**Student:** What is the target, and where does the binder sit on it?

**Tutor:** It is a phosphoribosyltransferase from a Micrarchaeota archaeon. The site spans helices, strands and loops, mixing charged side chains with aromatic and aliphatic ones. Every structure and every effect on binding we discuss is computed rather than measured.

**Student:** The target sequence is: MKLLSISWADNAKLCEGLASTISSSGFRPDMIVGISRGGLVPARILSDILGVRELFTIRVSFYTGVGKTATAPKIVQPLVERLEGKRVLLVDDVSDTGKSLIVAKEHLENMGAREVKVATLHFKPHSKFRPDFFVSKTDAWLVYPWEKHESAKELGKKVSEL

The starting binder, a nanobody, is: EVQLVESGGGLVKPGGSLRLSCAASGFALEYWRMFWFRQAPGKEREFVSAIKPSGTILYADSVKGRFTISRDNAKNSLYLQMNSLRAEDTAVYYCVTKDPFDPLLRMYWGQGTLVTVSS

Co-folded model of the target and the binder:
Amino acid sequence: MKLLSISWADNAKLCEGLASTISSSGFRPDMIVGISRGGLVPARILSDILGVRELFTIRVSFYTGVGKTATAPKIVQPLVERLEGKRVLLVDDVSDTGKSLIVAKEHLENMGAREVKVATLHFKPHSKFRPDFFVSKTDAWLVYPWEKHESAKELGKKVSEL
Amino acid sequence: EVQLVESGGGLVKPGGSLRLSCAASGFALEYWRMFWFRQAPGKEREFVSAIKPSGTILYADSVKGRFTISRDNAKNSLYLQMNSLRAEDTAVYYCVTKDPFDPLLRMYWGQGTLVTVSS
């Protein structure tokens, strides 16, 4: 397994490729929903490229309940918009475990969305959720440009090494 | 309370093997990023290996091919299988984790287990 550090320039190319994939599919979203935090930057860029002004965020969190050994995913910052009849593009940076994407998609469907399609920059082969759109499949340890400081701390590296 | 307790360190000859264990409590290990770090005498703490909830694994170049990180989610435990040990692997080995929800991004460290590789 290897470390893959993505520059801002690389990220721009990935987002262009992702937008192209979405456009080529014929899917025309009415709104974009980014999953906080990893989805925020790709979602903002896709909003620009695809011309979708309706851009919102949700946050999914995993909590350990009192006296329990397992965590359950939960929407901790829900969407407040009405979704009936809407075609929604749900965006994250990577489908890694896939668990946040499953929960977020179900939440949007329960809110009345006509259709929810999922886009990520990367897709991990062992993820429990395959996005409708993604740019590349990888099993590398990903470091996106917006998380270099956090990743440097986690890996005992200087930011300049990422 | 997050607790990490390492075990399995000891004295081993060059070329030998050891298996380190880390018993985790206070959180479900499956959902947190887990790390092994080490610190040789007089040196800074050094990254050894990591595993994400997804199963994505990373190794330091110095240990790649010789060490294997693994976990057992049912036992809430992390492991480091160390093969082909060298004198430069002598260090205190730490089990480390990061609370994904801590606004301060704190990393939690075990007490460490000593590995000595010597003739």
């Amino acid at each position: 397994m290897k470390l893959l550090s993505i520059s801002w320039a690389d990220n721009a190319k990935l987002c262009e490729g992702l937008a192209s994939t979405i456009s080529s599919s014929g899917f025309r979203p009415d709104m974009i929903v980014g999953i906080s935090r990893g989805g925020l930057v790709p979602a903002r860029i896709l909003s620009d490229i695809l011309g979708v002004r309706e851009l919102f965020t949700i946050r999914v969190s995993f909590y350990t309940g009192v006296g329990k050994t397992a965590t359950a995913p939960k929407i901790v910052q829900p969407l407040v918009e009405r979704l009936e009849g809407k075609r929604v593009l749900l965006v994250d940076d990577v489908s890694d475990t896939g668990k946040s994407l499953i929960v977020a998609k179900e939440h949007l469907e329960n809110m009345g969305a006509r259709e929810v399609k999922v886009a990520t920059l990367h897709f991990k082969p062992h993820s429990k959720f395959r996005p409708d759109f993604f740019v590349s499949k990888t099993d590398a340890w990903l470091v996106y440009p917006w998380e270099k400081h956090e990743s440097a701390k986690e890996l005992g590296k200087k930011v300049s090494e990422l | 309370e997050v607790q990490l307790v390492e075990s399995g360190g000891g004295l081993v000859k060059p070329g030998g093997s050891l298996r380190l264990s880390c018993a985790a409590s206070g959180f479900a290990l499956e959902y947190w990023r887990m790390f092994w770090f080490r610190q040789a005498p007089g040196k800074e703490r050094e990254f050894v290996s990591a595993i994400k909830p997804s199963g994505t694994i990373l190794y330091a170049d110095s240990v790649k091919g010789r060490f294997t990180i693994s976990r057992d989610n049912a036992k809430n435990s992390l492991y480091l299988q160390m093969n082909s040990l060298r004198a430069e692997d002598t260090a205190v080995y730490y089990c480390v984790t990061k609370d994904p929800f801590d606004p301060l991004l704190r990393m939690y460290w075990g007490q460490g287990t000593l590995v000595t590789v010597s003739s």

Numbering runs sequentially along each chain, with no antibody scheme. What happens with the binder mutations P53Q in CDR2 and K98R in CDR3?

**Tutor:** The modelled interface is essentially unchanged, so the starting design remains the running best. Glutamine at 53 only grazes the target's T97, as proline does. Arginine at 98 keeps lysine's salt bridges to the target's E150 and E154, which suggests that either positive side chain can serve these helical glutamates.

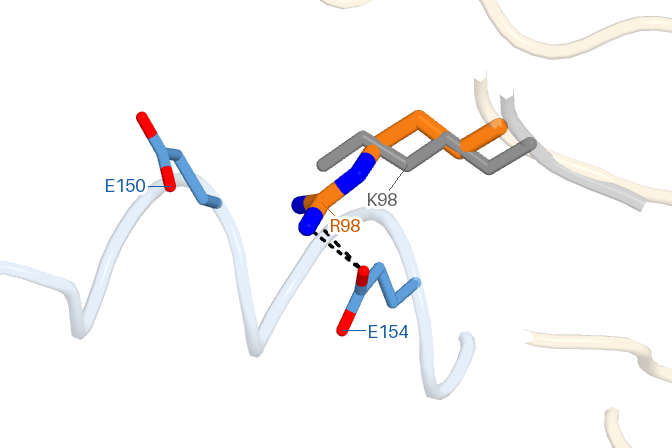
K98R is shown with target E150 and E154, the old side chain in gray, the new one in orange and target residues in blue. Only one of the repeated predictions is pictured each time, with dashes for its possible hydrogen bonds; the description keeps to bonds found in a majority of the models.

**Student:** What about Y31N in CDR1 with A50V in CDR2?

**Tutor:** The modelled interface deteriorates sharply. In the running best, Y31 rests against the target's A70, T71 and K99, and A50 against its W141. The mutant cannot be placed reliably, so there are no new contacts to read. Valine might crowd the tryptophan, or asparagine might replace the ring poorly, but the effects cannot be separated.

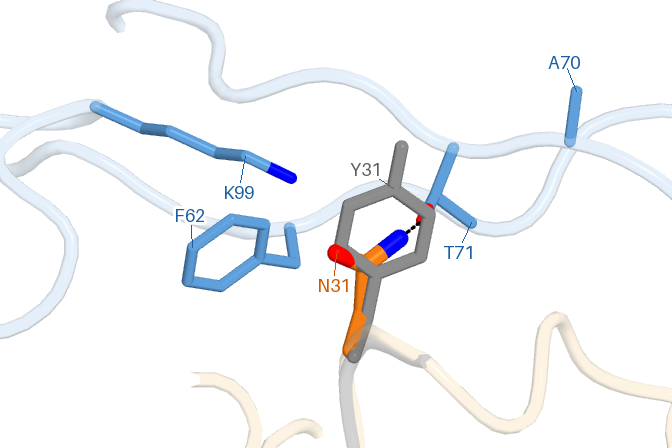
Y31N is shown with target F62, A70, T71 and K99.

**Student:** And Y31D on its own?

**Tutor:** This improves the modelled interface and becomes the running best. The tyrosine's packing gives way to a salt bridge between aspartate and the target's K99, while the binder's framework residue F37 loses contact with target G156. A complementary charge seems to be worth more beside this lysine than a broad aromatic surface.

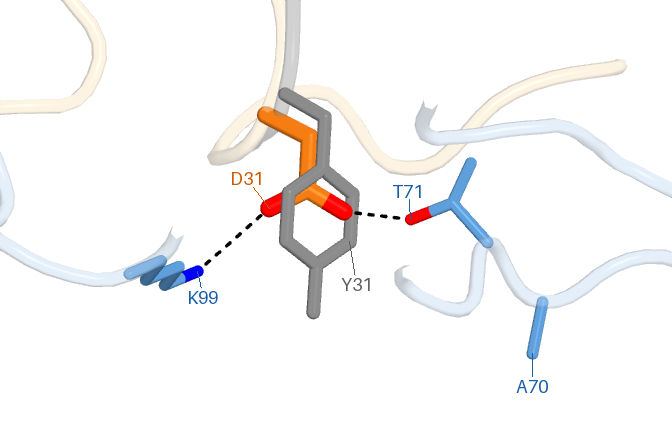
Y31D appears beside target A70, T71 and K99.

**Student:** With D31 carried forward, what do R33K in CDR1 and T56K in CDR2 do?

**Tutor:** They cause a large deterioration in the modelled interface. Lysine at 33 retains arginine's packing and salt bridge with target E154. At 56, threonine's hydrogen bond to target K124 and contact with W141 are exchanged for a salt bridge to D139. That may be a poor trade, or lysine may imitate arginine imperfectly. Either way, an added salt bridge guarantees nothing.

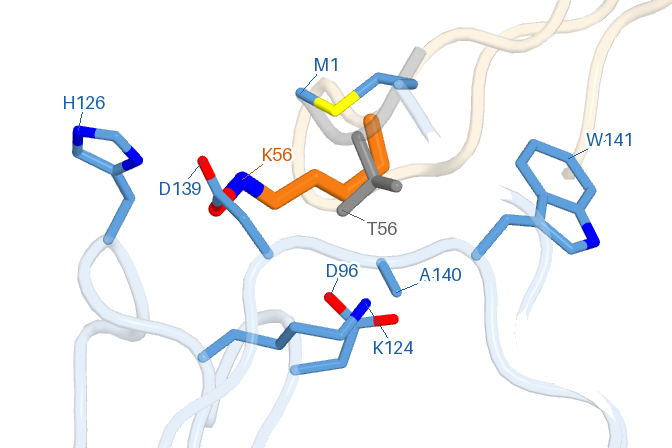
T56K is drawn with target residues including M1, K124, D139 and W141.

**Student:** How does A28R in CDR1 fare?

**Tutor:** The modelled interface holds level, and alanine stays. It only brushes the target's T69, whereas arginine lies along K68, T69 and A70. The extra contact brings no evident benefit, perhaps because restraining a long, flexible side chain has its own cost.

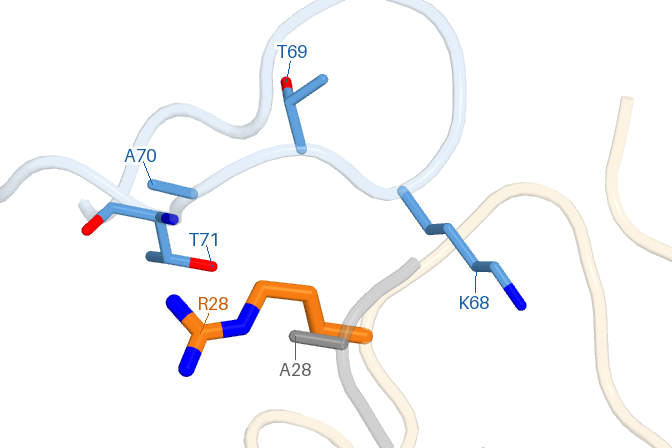
A28R is shown with target K68, T69, A70 and T71.

**Student:** What does S54T do in CDR2?

**Tutor:** The modelled interface deteriorates severely. Threonine keeps serine's hydrogen bond and packing with target D96 and also touches T97. Elsewhere, binder D31 and P53 gain contacts with target T71 and T97 respectively, and binder L58 loses target K2. These changes do not explain so large a drop, though the added methyl group may sit awkwardly against the target loop.

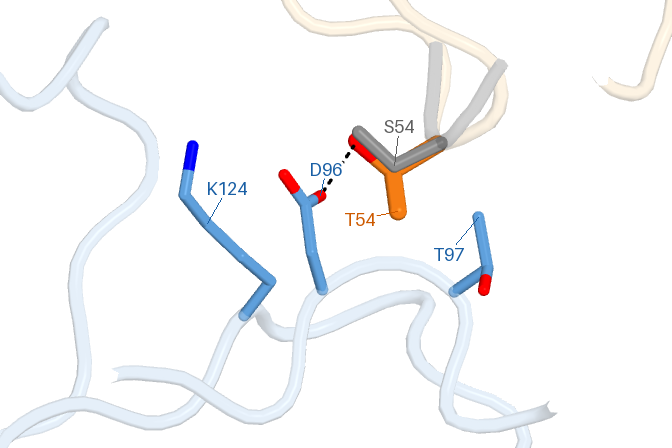
S54T appears with target D96, T97 and K124.

**Student:** And K52P, in the same binder loop?

**Tutor:** Here the modelled interface deteriorates greatly. Lysine forms a salt bridge with target D96 and lies against W141, despite the like charge of K124 nearby. Proline keeps only the W141 contact. The binder shifts, and its T56 leaves target K124 and W141 to hydrogen-bond with the backbone of D139. Both the lost charge and proline's constrained backbone could contribute.

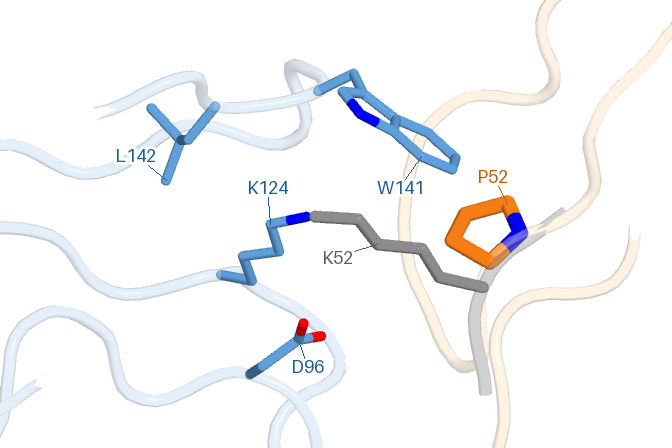
K52P is shown among target D96, K124, W141 and L142.

**Student:** What comes of L105S in CDR3?

**Tutor:** It makes no appreciable difference to the modelled interface, so the running best keeps leucine. Leucine leans on the target's E150, while serine has no consistent partner. That packing appears dispensable, plausibly because a glutamate offers little hydrophobic surface to bury.

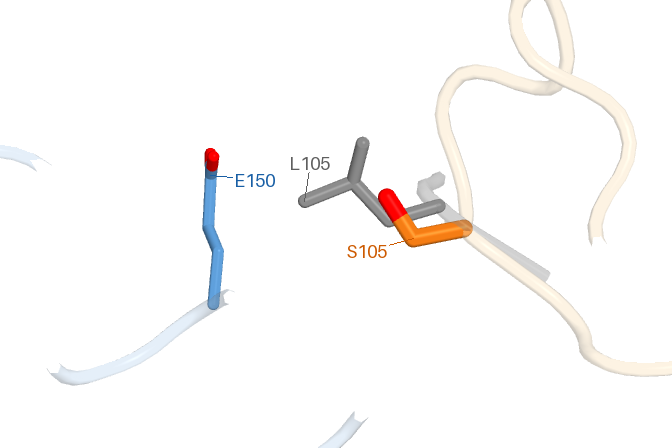
L105S is drawn with target E150.

**Student:** How about F101W, also in CDR3?

**Tutor:** The modelled interface improves, making this mutant the running best. Phenylalanine sits against the target's S61 and F62. Tryptophan keeps both and reaches Y63, while binder M107 loses contact with target E154. A larger ring may suit this aromatic patch, though that does not establish the Y63 contact as the cause.

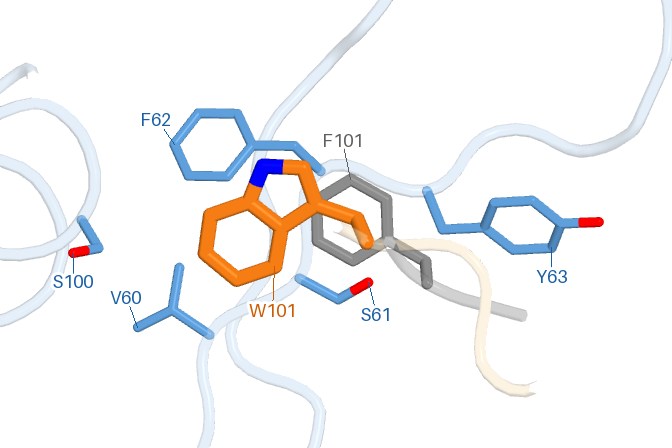
F101W appears with target residues including S61, F62 and Y63.

**Student:** What does A28R do now that D31 and W101 are both present?

**Tutor:** Again the modelled interface stays about the same, and the mutation is not kept. This time arginine, like alanine, merely skims the target's T69. Its broader packing in the earlier mutant therefore looks incidental.

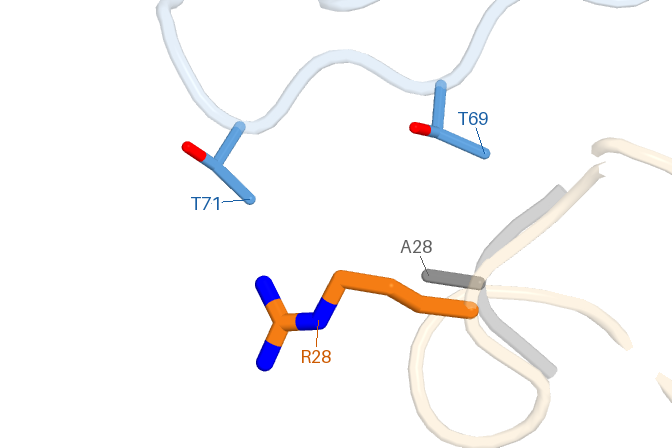
A28R is shown with target T69 and T71.

**Student:** What about L58I in CDR2 together with L105Y?

**Tutor:** The pair makes the modelled interface deteriorate markedly. L58 touches the target's L3, W141 and L155. Isoleucine loses L155, as does the binder's F37, although binder D31 gains a hydrogen bond to target T71. Tyrosine at 105 still meets target E150. Isoleucine branches closer to the backbone and may fill the hydrophobic patch less well, but the tyrosine could share the blame.

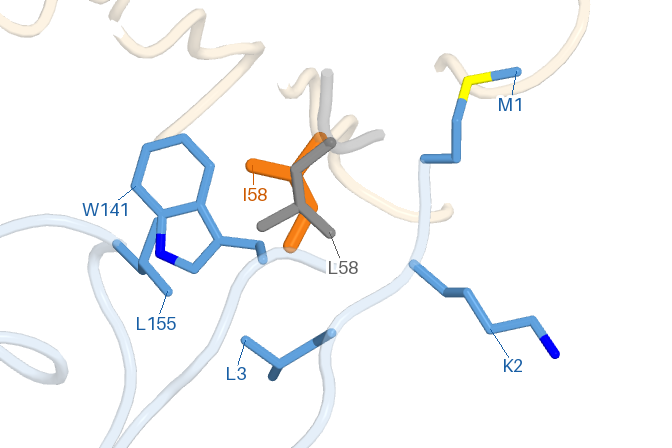
L58I is drawn with target residues including L3, W141 and L155.

**Student:** And T56F with L105R?

**Tutor:** The modelled interface deteriorates steeply, and the mutant has no dependable placement. In the running best, T56 hydrogen-bonds to the target's K124 and D139 and touches W141, while L105 meets target E150. Phenylalanine is bulky and lacks threonine's hydroxyl, so it is a reasonable suspect, but neither mutation appears alone.

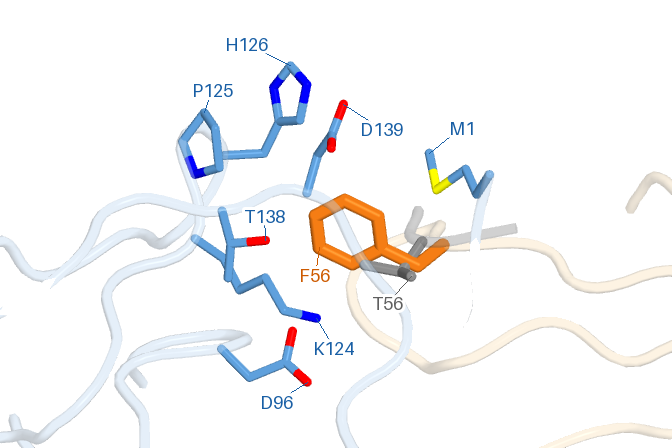
T56F is shown with target residues including D96, K124 and D139.

**Student:** What happens with W101Y?

**Tutor:** The modelled interface is much as before, so tryptophan stays. Tyrosine keeps the contact with target F62 but gives up S61 and Y63. Since that costs little, the reach of the ring does not by itself explain tryptophan's advantage over phenylalanine.

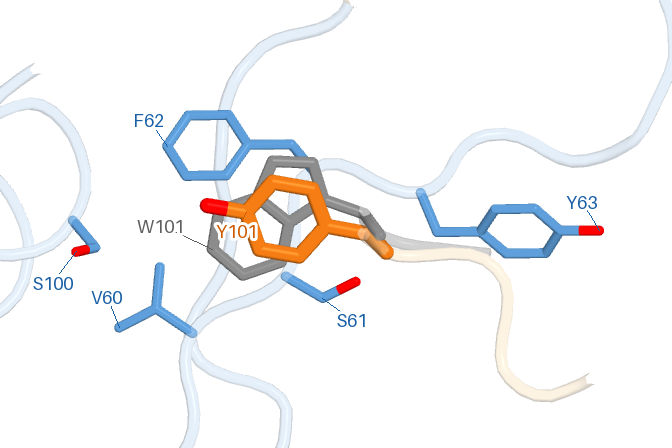
W101Y appears with target residues including S61, F62 and Y63.

**Student:** How about G55W in CDR2 combined with W101G?

**Tutor:** Together they improve the modelled interface, and both join the running best. Glycine at 55 has no stable partner, whereas tryptophan lies against the target's H126. Glycine at 101 gives up the ring's packing and scarcely reaches target F62. CDR1 also gains hydrogen bonds: A28 to target T69, backbone to backbone, D31 to the backbone of target T71, and W32 to T71. The new ring contact and closer CDR1 fit may outweigh the lost packing, but the credit belongs to the pair.

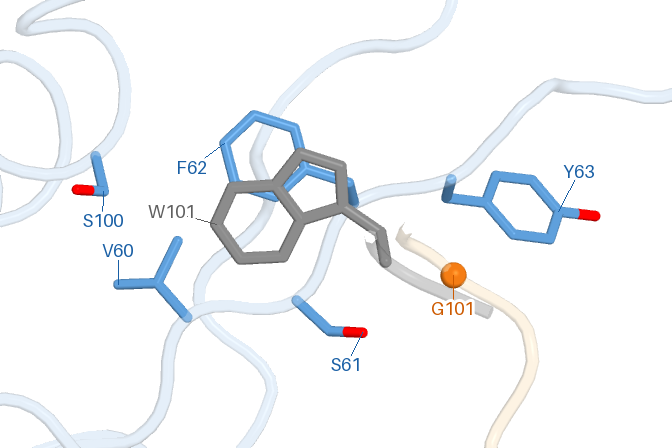
W101G is drawn with target residues including S61, F62 and Y63.

**Student:** From there, what do R33Y and F35N do in CDR1?

**Tutor:** A large deterioration of the modelled interface follows. Tyrosine still touches target E154 but cannot form arginine's salt bridge, and asparagine hardly reaches the glutamate that F35 rests on. Binder D31 and W32 lose their hydrogen bonds to target T71, while binder F37 picks up target G156. Losing both charge pairing and packing at E154 is a plausible cause.

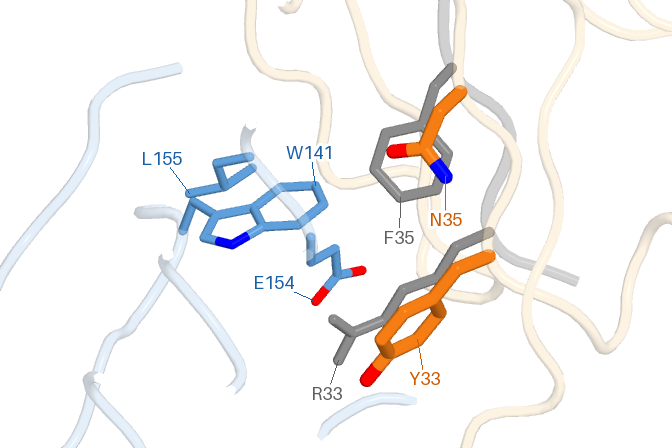
R33Y and F35N are shown with target W141, E154 and L155.

**Student:** And W32R, in that same loop?

**Tutor:** The modelled interface deteriorates, though less drastically. Tryptophan's hydrogen bond to target T71 disappears, and arginine makes only glancing contact with T64. Binder D31 gains a hydrogen bond to T71, but S54 and P100 lose their packing against target T97 and F62 respectively. The rigid indole may help seat the neighbouring loops as well as donate a hydrogen bond.

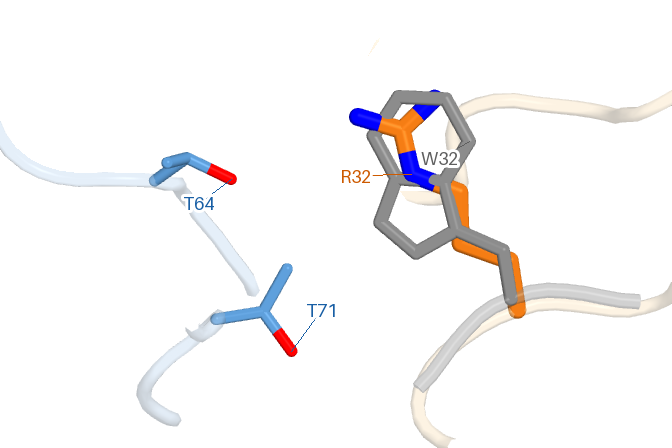
W32R appears with target T64 and T71.

**Student:** What about F35W with P53G?

**Tutor:** The modelled interface deteriorates heavily, leaving the running best in place. Tryptophan keeps the packing against target E154 and adds a hydrogen bond to its backbone, while glycine loses proline's faint contact with T97. Binder R33 no longer rests against E154, and the hydrogen bonds from W32 to target T71 and from S54 to target D96 vanish. A bulkier ring could displace its neighbours, or glycine could loosen CDR2.

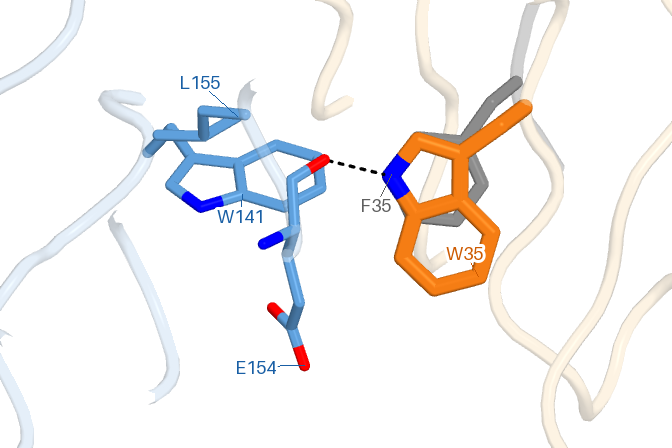
F35W is drawn with target W141, E154 and L155.

**Student:** Which design is best overall?

**Tutor:** The one carrying Y31D, G55W and F101G relative to the start. Its modelled interface improves greatly on the starting one and is predicted with confidence.

Its sequence is: EVQLVESGGGLVKPGGSLRLSCAASGFALEDWRMFWFRQAPGKEREFVSAIKPSWTILYADSVKGRFTISRDNAKNSLYLQMNSLRAEDTAVYYCVTKDPGDPLLRMYWGQGTLVTVSS

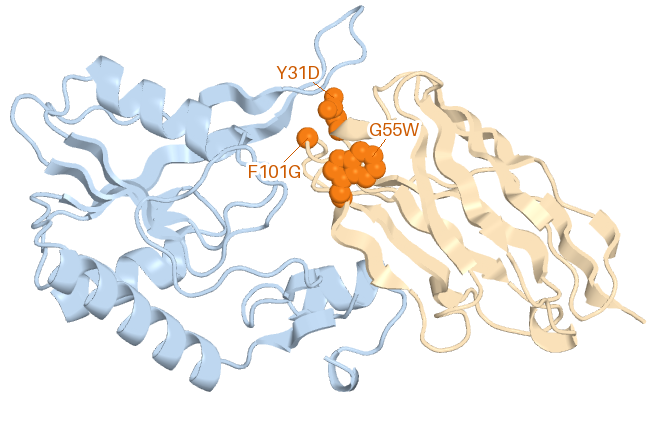
The whole final complex shows the target in pale blue, the binder in pale orange and side chains that differ from the start as orange spheres.

**Student:** So what does this target want from a binder?

**Tutor:** The predictions favor complementary charges: aspartate at binder position 31 for target K99, lysine at 52 for D96, and arginine at 33 with lysine or arginine at 98 for E154. They favor small hydroxyl side chains in CDR2, with serine at 54 facing target D96 and threonine at 56 facing K124 and D139, plus tryptophan at 32 to bond with target T71.

For packing, the preferred binder sets A50 and L58 against target W141, F35 against E154, and F37, F47 and L58 against L155. Tryptophan at 55, meeting target H126, is favored in combination with glycine at 101. Binder positions 28, 101 and 105 tolerate some variety.

The predictions argue against threonine at 54, proline at 52 and arginine at 32. They also discourage bulky replacements at 56 and changes at 33, 35, 50 and 58, although that evidence comes only from paired mutations.